Student: A tryptophan sits on a helix beside a strand in our target, a bacterial Smr domain-containing protein. How does a nanobody fit there?

The target is: MVKIKRETYTLEMQDVKTETRLDLHEKRVHEVEELLSKFIDRAIINDLERLVVIHGKGSGRVQREVWRYLESNPAVSSYEFAGTREGSYGATVVILK

The starting nanobody is: DVQLVESGGGSVQAGGSLRLSCAASGKTLLGLLVGWFRQAPGKEREGVAAGNFLIDKLYYADSVKGRFTVSLDNAENTVYLQMNSLKPEDTALYYCAAARPGIGDPLSPERYDYWGQGTQVTVSS

Tutor: It spans that residue, Trp67, and the strand around the target's Tyr79. Numbering is sequential along each chain. All structures and binding outcomes here are computational estimates, not measurements.

Student: The first mutant makes R100L and I103F in the nanobody's CDR3. Arg100 forms a salt bridge with target Glu80, while Ile103 meets Ser77 and Lys97.

Tutor: The pair is computed to be favorable and becomes the running best. Leu100 rests against target Ser78 and Glu80. Phe103 reaches Ser72, Asn73 and Pro74, and its backbone hydrogen bond moves from Ser77 to Val76. Added nonpolar contact may outweigh the lost salt bridge.

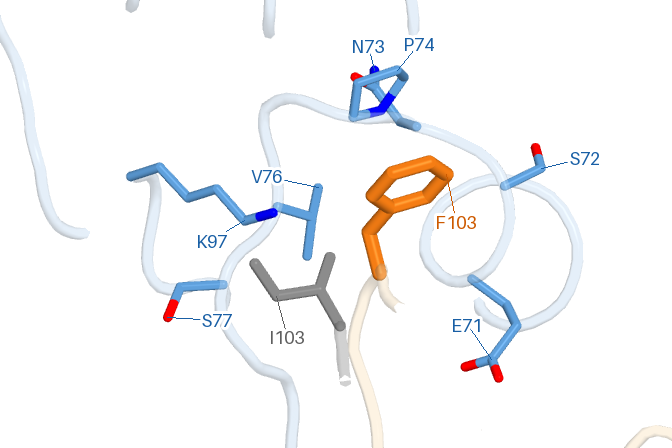
I103F near target Ser72, Asn73 and Pro74, with the old side chain gray, the new orange and the target blue. Here and below, any dashes link polar atoms that lie close in one sampled model; a bond that most other predictions lack is treated as absent in the text.

Student: What about L54K with G102V? Leu54 in CDR2 touches target Trp67 and Phe81; Gly102 skims the strand.

Tutor: A large predicted loss, with no reliable pose. Lysine may put charge against aromatic rings, or valine may crowd the strand.

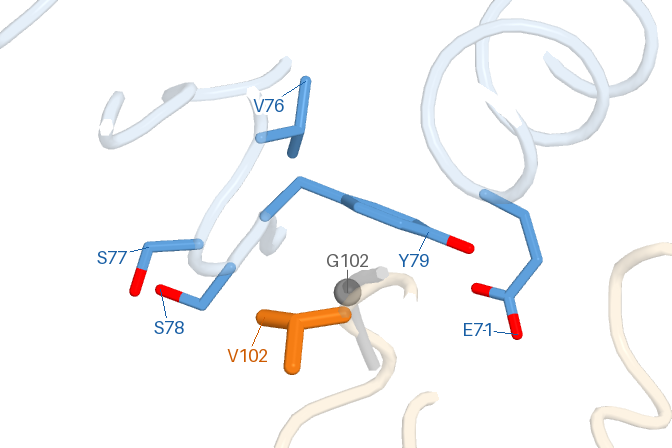
G102V overlaid on the earlier pose, beside target Val76 through Tyr79.

Student: And I55Y with L100R? Ile55 lies against target Trp67, Arg68 and Glu71, and Leu100 against Ser78 and Glu80.

Tutor: The calculation strongly disfavors them and finds no dependable placement. The starting design accommodates Arg100, so I suspect tyrosine is too bulky against the helix.

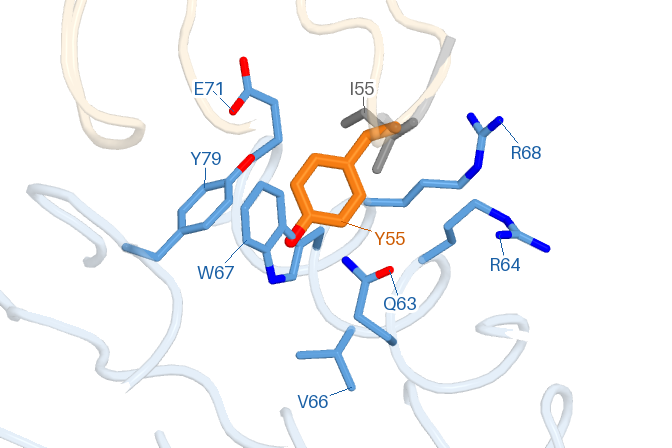
I55Y overlaid on the earlier pose, near target Trp67, Arg68 and Glu71.

Student: Next come D56Y and L100N. Asp56 has no consistent partner; Leu100 covers target Ser78 and Glu80.

Tutor: This is expected to be a much weaker binder, and its position is unresolved. Asparagine gives up nonpolar surface, though the contacts cannot explain any role for Tyr56.

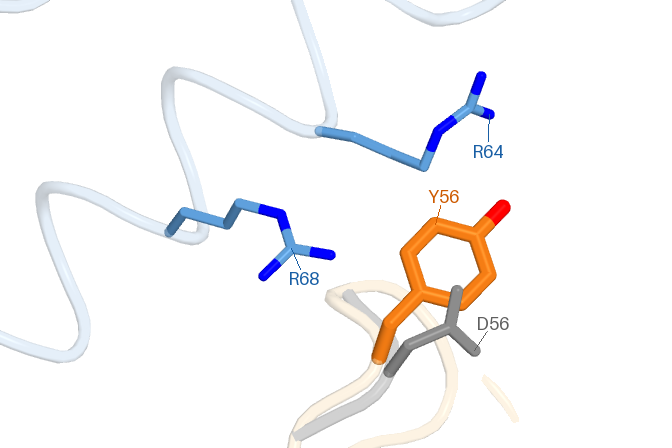
D56Y overlaid on the earlier pose, near target Arg64 and Arg68.

Student: How about K57R and Y59F in CDR2? Lys57 grazes target Glu71, and Tyr59 hydrogen bonds to it.

Tutor: The predicted effect is strongly negative, without a trustworthy pose. Phenylalanine lacks the bonding hydroxyl, but this mutant cannot separate that from arginine's effect.

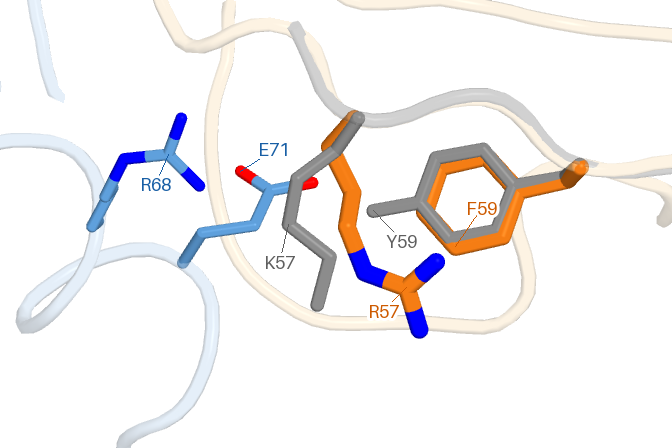
K57R and Y59F overlaid on the earlier pose, near target Arg68 and Glu71.

Student: Then L54F with F103W? Leu54 contacts target Trp67 and Phe81, and Phe103 the stretch from Ser72 to Pro74.

Tutor: A predicted gain, so both join the running best. Phe54 keeps those neighbors and adds target Gln63 and Arg64, while Trp103 adds Lys97. The larger rings probably cover more surface.

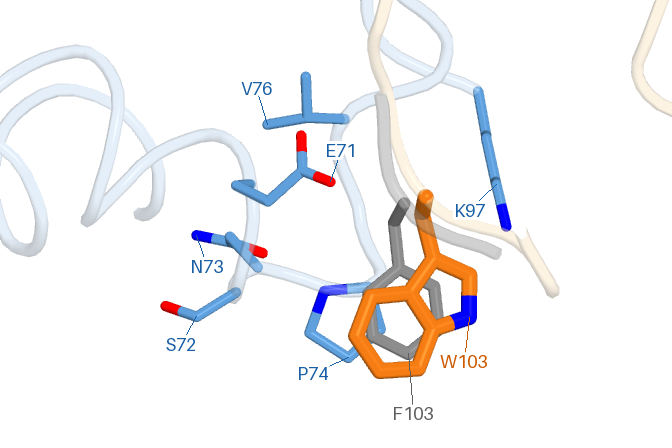
F103W beside target Ser72, Asn73, Pro74 and Lys97.

Student: What of F54Y and G102E? Phe54 sits among target Gln63, Arg64, Trp67 and Phe81; Gly102 brushes the strand.

Tutor: They are computed to be very unfavorable, and no convincing complex emerges. Both replacements of Gly102 accompany large losses, hinting at little room there, though neither comes alone.

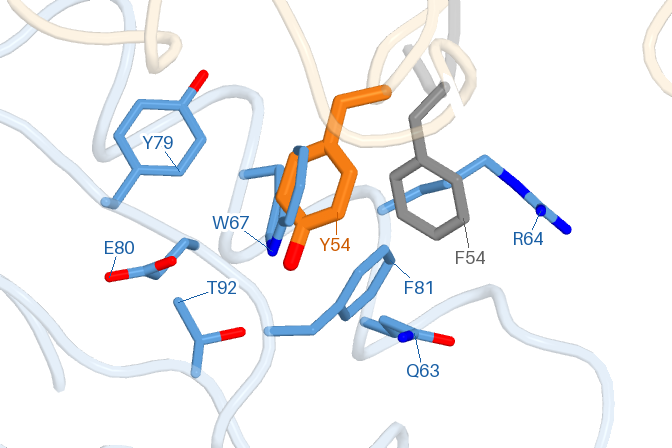
F54Y overlaid on the earlier pose, near target Gln63, Trp67 and Phe81.

Student: And P101I by itself? Pro101 rests on target Tyr79, and their backbones hydrogen bond.

Tutor: That substitution alone brings a large predicted loss. The modelled contacts don't settle why, but proline's ring may hold CDR3 in shape for pairing with the strand.

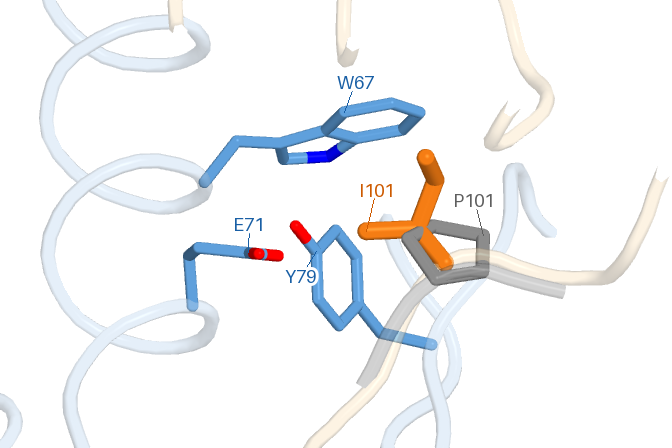
P101I near target Trp67, Glu71 and Tyr79.

Student: Suppose we combine Y59F and W103F. Tyr59 bonds to target Glu71; Trp103 covers Ser72 through Pro74 and Lys97.

Tutor: The predicted effect is about neutral, and the running best stays. Phe59 only grazes Glu71, and Phe103 keeps its partners except Lys97. Both lost contacts seem dispensable, which casts suspicion on K57R earlier.

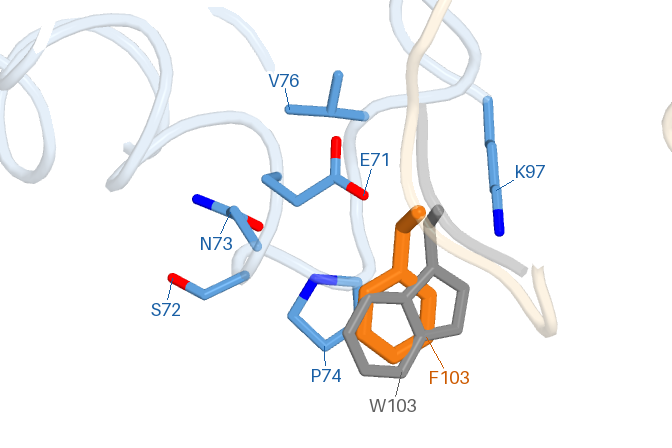
W103F beside target Ser72, Pro74 and Lys97.

Student: What about F54H with L100F? Phe54 reaches from target Gln63 to Trp67 and Phe81; Leu100 touches Ser78 and Glu80.

Tutor: The calculation disfavors this mutant. His54 hydrogen bonds to Gln63 but leaves Phe81, and Phe100 leaves Ser78. The new bond apparently doesn't repay the lost packing.

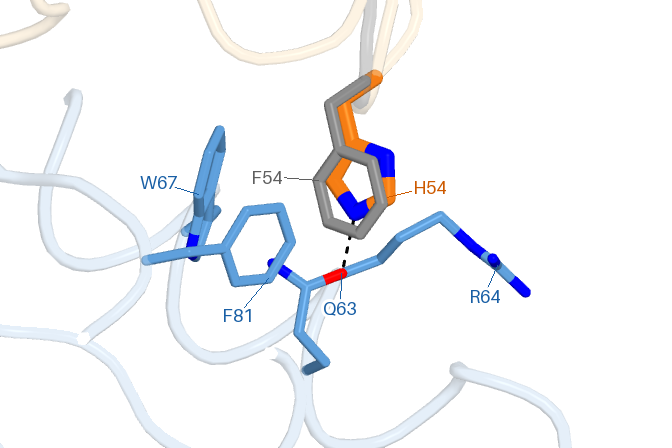
F54H among target Gln63, Arg64, Trp67 and Phe81.

Student: And P101A with W103R? Pro101 pairs with target Tyr79, and Trp103 lies along the Pro74 loop.

Tutor: Expect a much weaker binder. Ala101 keeps the Tyr79 contacts, but Arg103 retains only Pro74, and its backbone bond shifts from Val76 to Ser77. Lost ring contact and a looser CDR3 could both contribute.

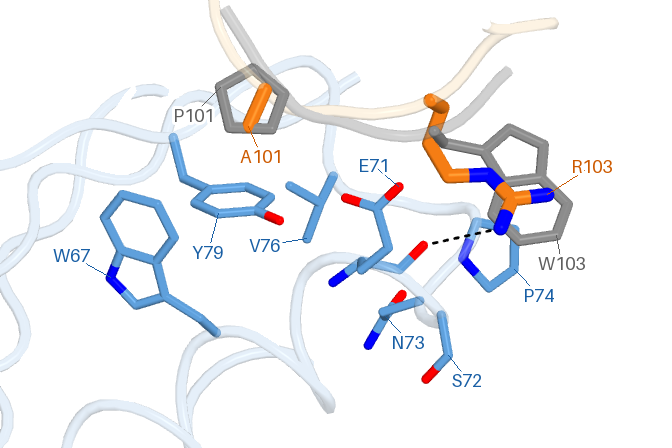
W103R and P101A near target Pro74, Val76 and Tyr79.

Student: Now L100H and W103E. Leu100 meets target Ser78 and Glu80; Trp103 meets the Pro74 loop and Lys97.

Tutor: The predicted loss is large. Glu103 forms a salt bridge with Lys97 but abandons the loop, and His100 loses Ser78. Pairing charges seems a poor trade for that coverage.

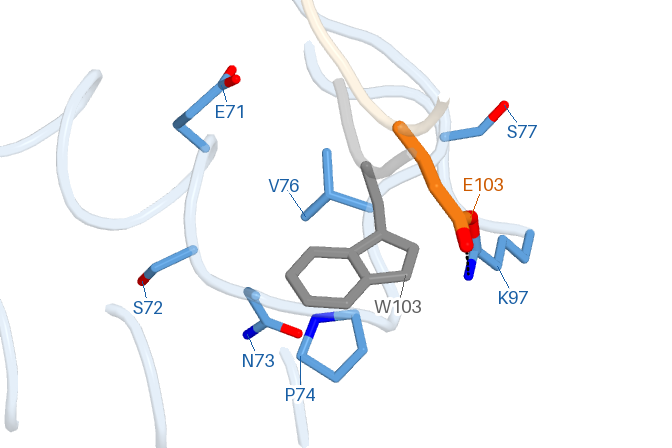
W103E near target Pro74, Ser77 and Lys97.

Student: How do I55W and P101Q fare? Ile55 touches target Arg64, Trp67, Arg68 and Glu71, and Pro101 touches Tyr79.

Tutor: They are strongly disfavored by the calculation. Trp55 bonds to Tyr79 but leaves Glu71, while Gln101 keeps the backbone pairing. The nanobody's Asn52 and Tyr59 lose their hydrogen bonds and Phe54 loses target Phe81, suggesting that the added bulk displaces CDR2.

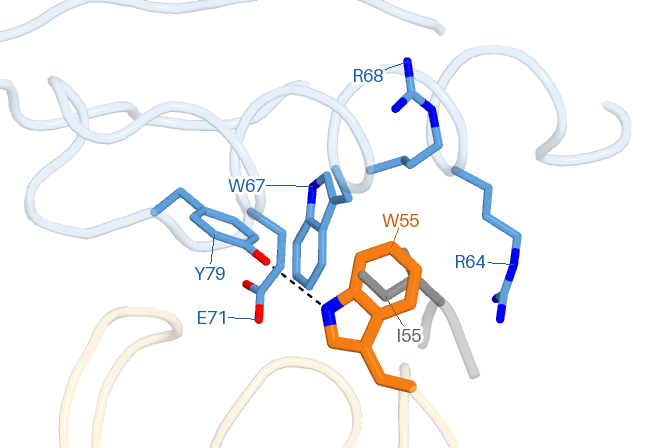
I55W near target Trp67, Glu71 and Tyr79.

Student: And N52T with W103L? Asn52 hydrogen bonds to target Tyr79; Trp103 lines the Pro74 loop.

Tutor: The computed result is very unfavorable. Thr52 loses the bond, perhaps being too short. Leu103 moves to target Ser77 and Lys97, where the original isoleucine sits in the starting design.

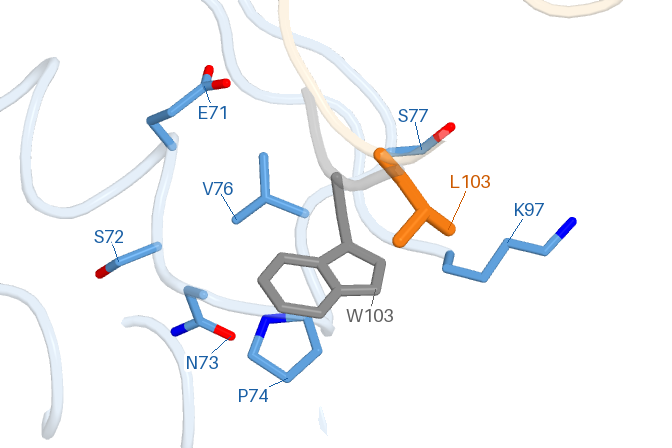
W103L near target Pro74, Ser77 and Lys97.

Student: What does G31F do in CDR1? Gly31 is only lightly in touch with target Trp67 and Phe81.

Tutor: Its predicted effect is positive, and it enters the running best. Phe31 nestles against Trp67, Phe81 and Tyr89. This lone substitution earns the credit, probably by filling space beside those aromatic rings.

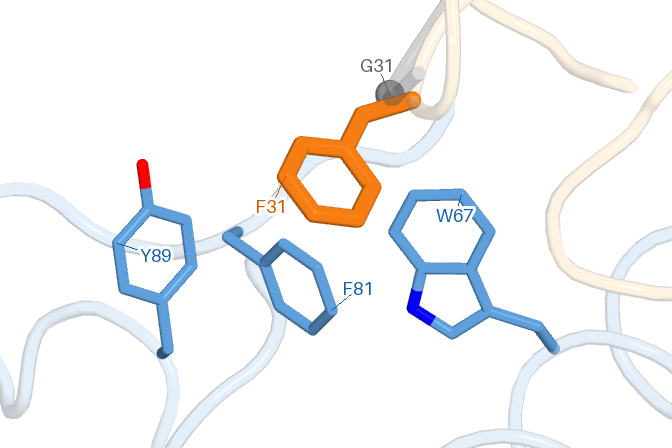
G31F beside target Trp67, Phe81 and Tyr89.

Student: Then F31G with W103L? Phe31 contacts that aromatic cluster, and Trp103 the target's Ser72 through Pro74.

Tutor: A large predicted loss follows. Gly31 scarcely reaches the cluster and Leu103 again shifts to Ser77 and Lys97, so both ends of the interface likely suffer.

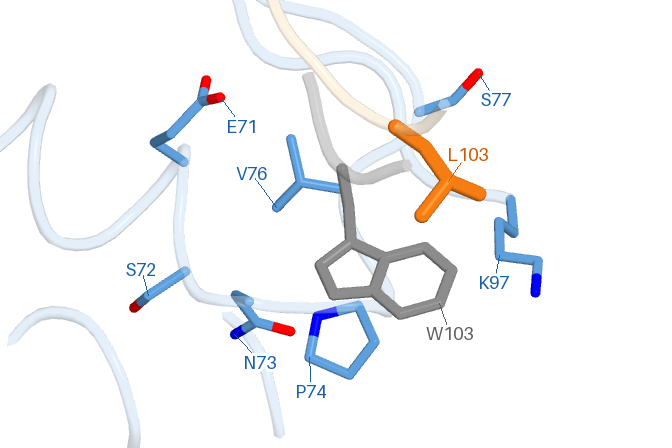
W103L near target Ser72, Pro74, Ser77 and Lys97.

Student: Consider I55L and L100I. Ile55 lies along the target's Trp67 helix, and Leu100 against Ser78 and Glu80.

Tutor: This is expected to be a weaker binder. Both keep their neighbors, but the nanobody's Asn52 and Tyr59 lose hydrogen bonds to target Glu71. Different branching may subtly shift the fit.

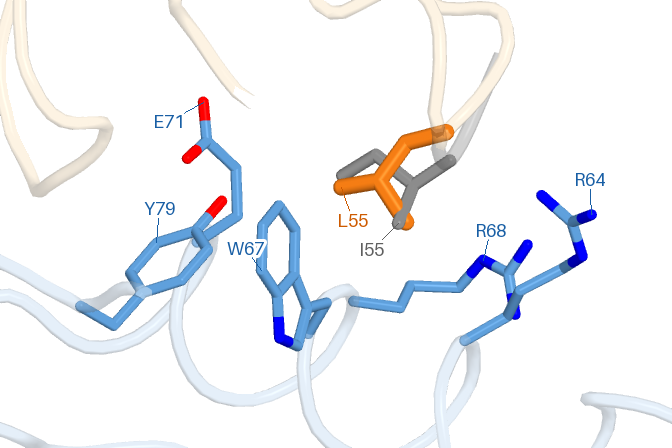
I55L beside target Arg64, Trp67, Arg68 and Glu71.

Student: What about P101Y and W103T? Pro101 pairs with target Tyr79; Trp103 covers the Pro74 loop.

Tutor: The predicted effect is strongly negative, and no pose is credible. Removing proline's constraint and the aromatic ring may each undermine CDR3's fit.

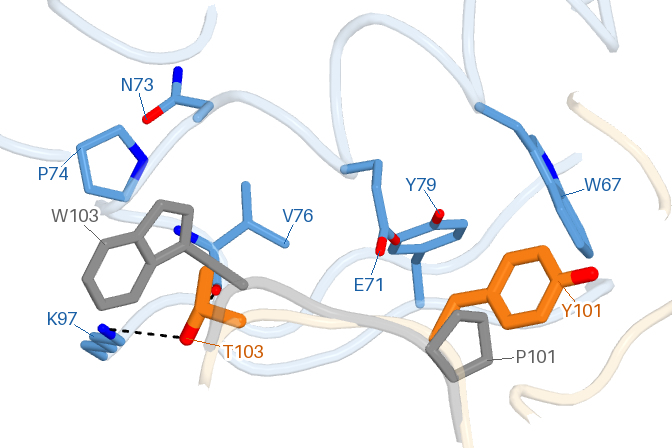
W103T and P101Y overlaid on the earlier pose, near target Pro74 and Tyr79.

Student: And I55S with W103F? Ile55 rests along the Trp67 helix, and Trp103 on the target's Ser72 through Pro74.

Tutor: They are computed to be very unfavorable, leaving the placement uncertain. Phe103 is tolerated in earlier designs, so small, polar Ser55 is the likelier cause.

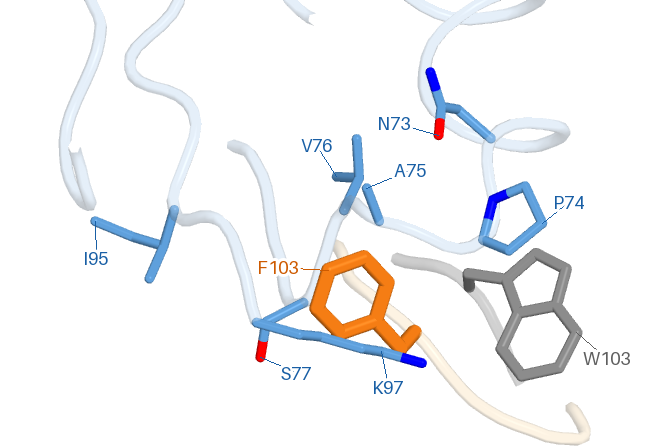
W103F overlaid on the earlier pose, near target Asn73, Pro74 and Val76.

Student: Which design comes out best overall?

Tutor: The one carrying G31F, L54F, R100L and I103W. It has a confidently modelled interface and a large predicted gain over the start.

Its sequence is: DVQLVESGGGSVQAGGSLRLSCAASGKTLLFLLVGWFRQAPGKEREGVAAGNFFIDKLYYADSVKGRFTVSLDNAENTVYLQMNSLKPEDTALYYCAAALPGWGDPLSPERYDYWGQGTQVTVSS

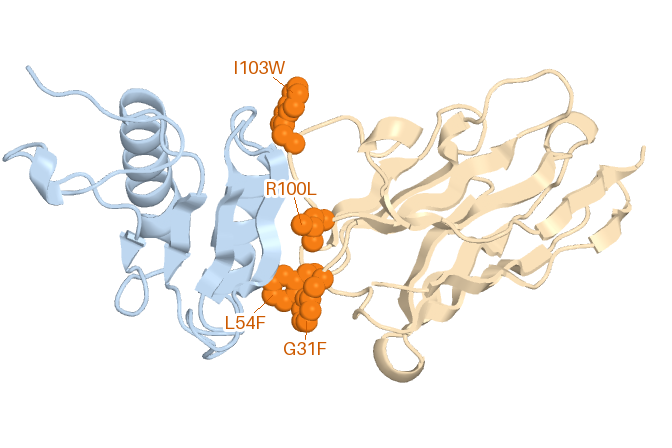
The final complex, with the target pale blue, the nanobody pale orange and side chains differing from the start as orange spheres.

Student: So what does this target want from a binder?

Tutor: The predictions favor phenylalanines at nanobody positions 31 and 54 against target Trp67 and Phe81, and tryptophan or phenylalanine at 103 against the Pro74 loop. They favor Ile55 on the helix, Leu100 on the strand, and Pro101 pairing with target Tyr79, with Gly102 left small. Asn52 supplies hydrogen bonds to target Glu71 and Tyr79, while Tyr59's hydroxyl looks optional.

They disfavor replacing Pro101, changing the size of Ile55, polar groups at 54, and nonaromatic residues at 103, even for a salt bridge. Most of these lessons come from paired substitutions, so those on Phe31 and Pro101 are the firmest.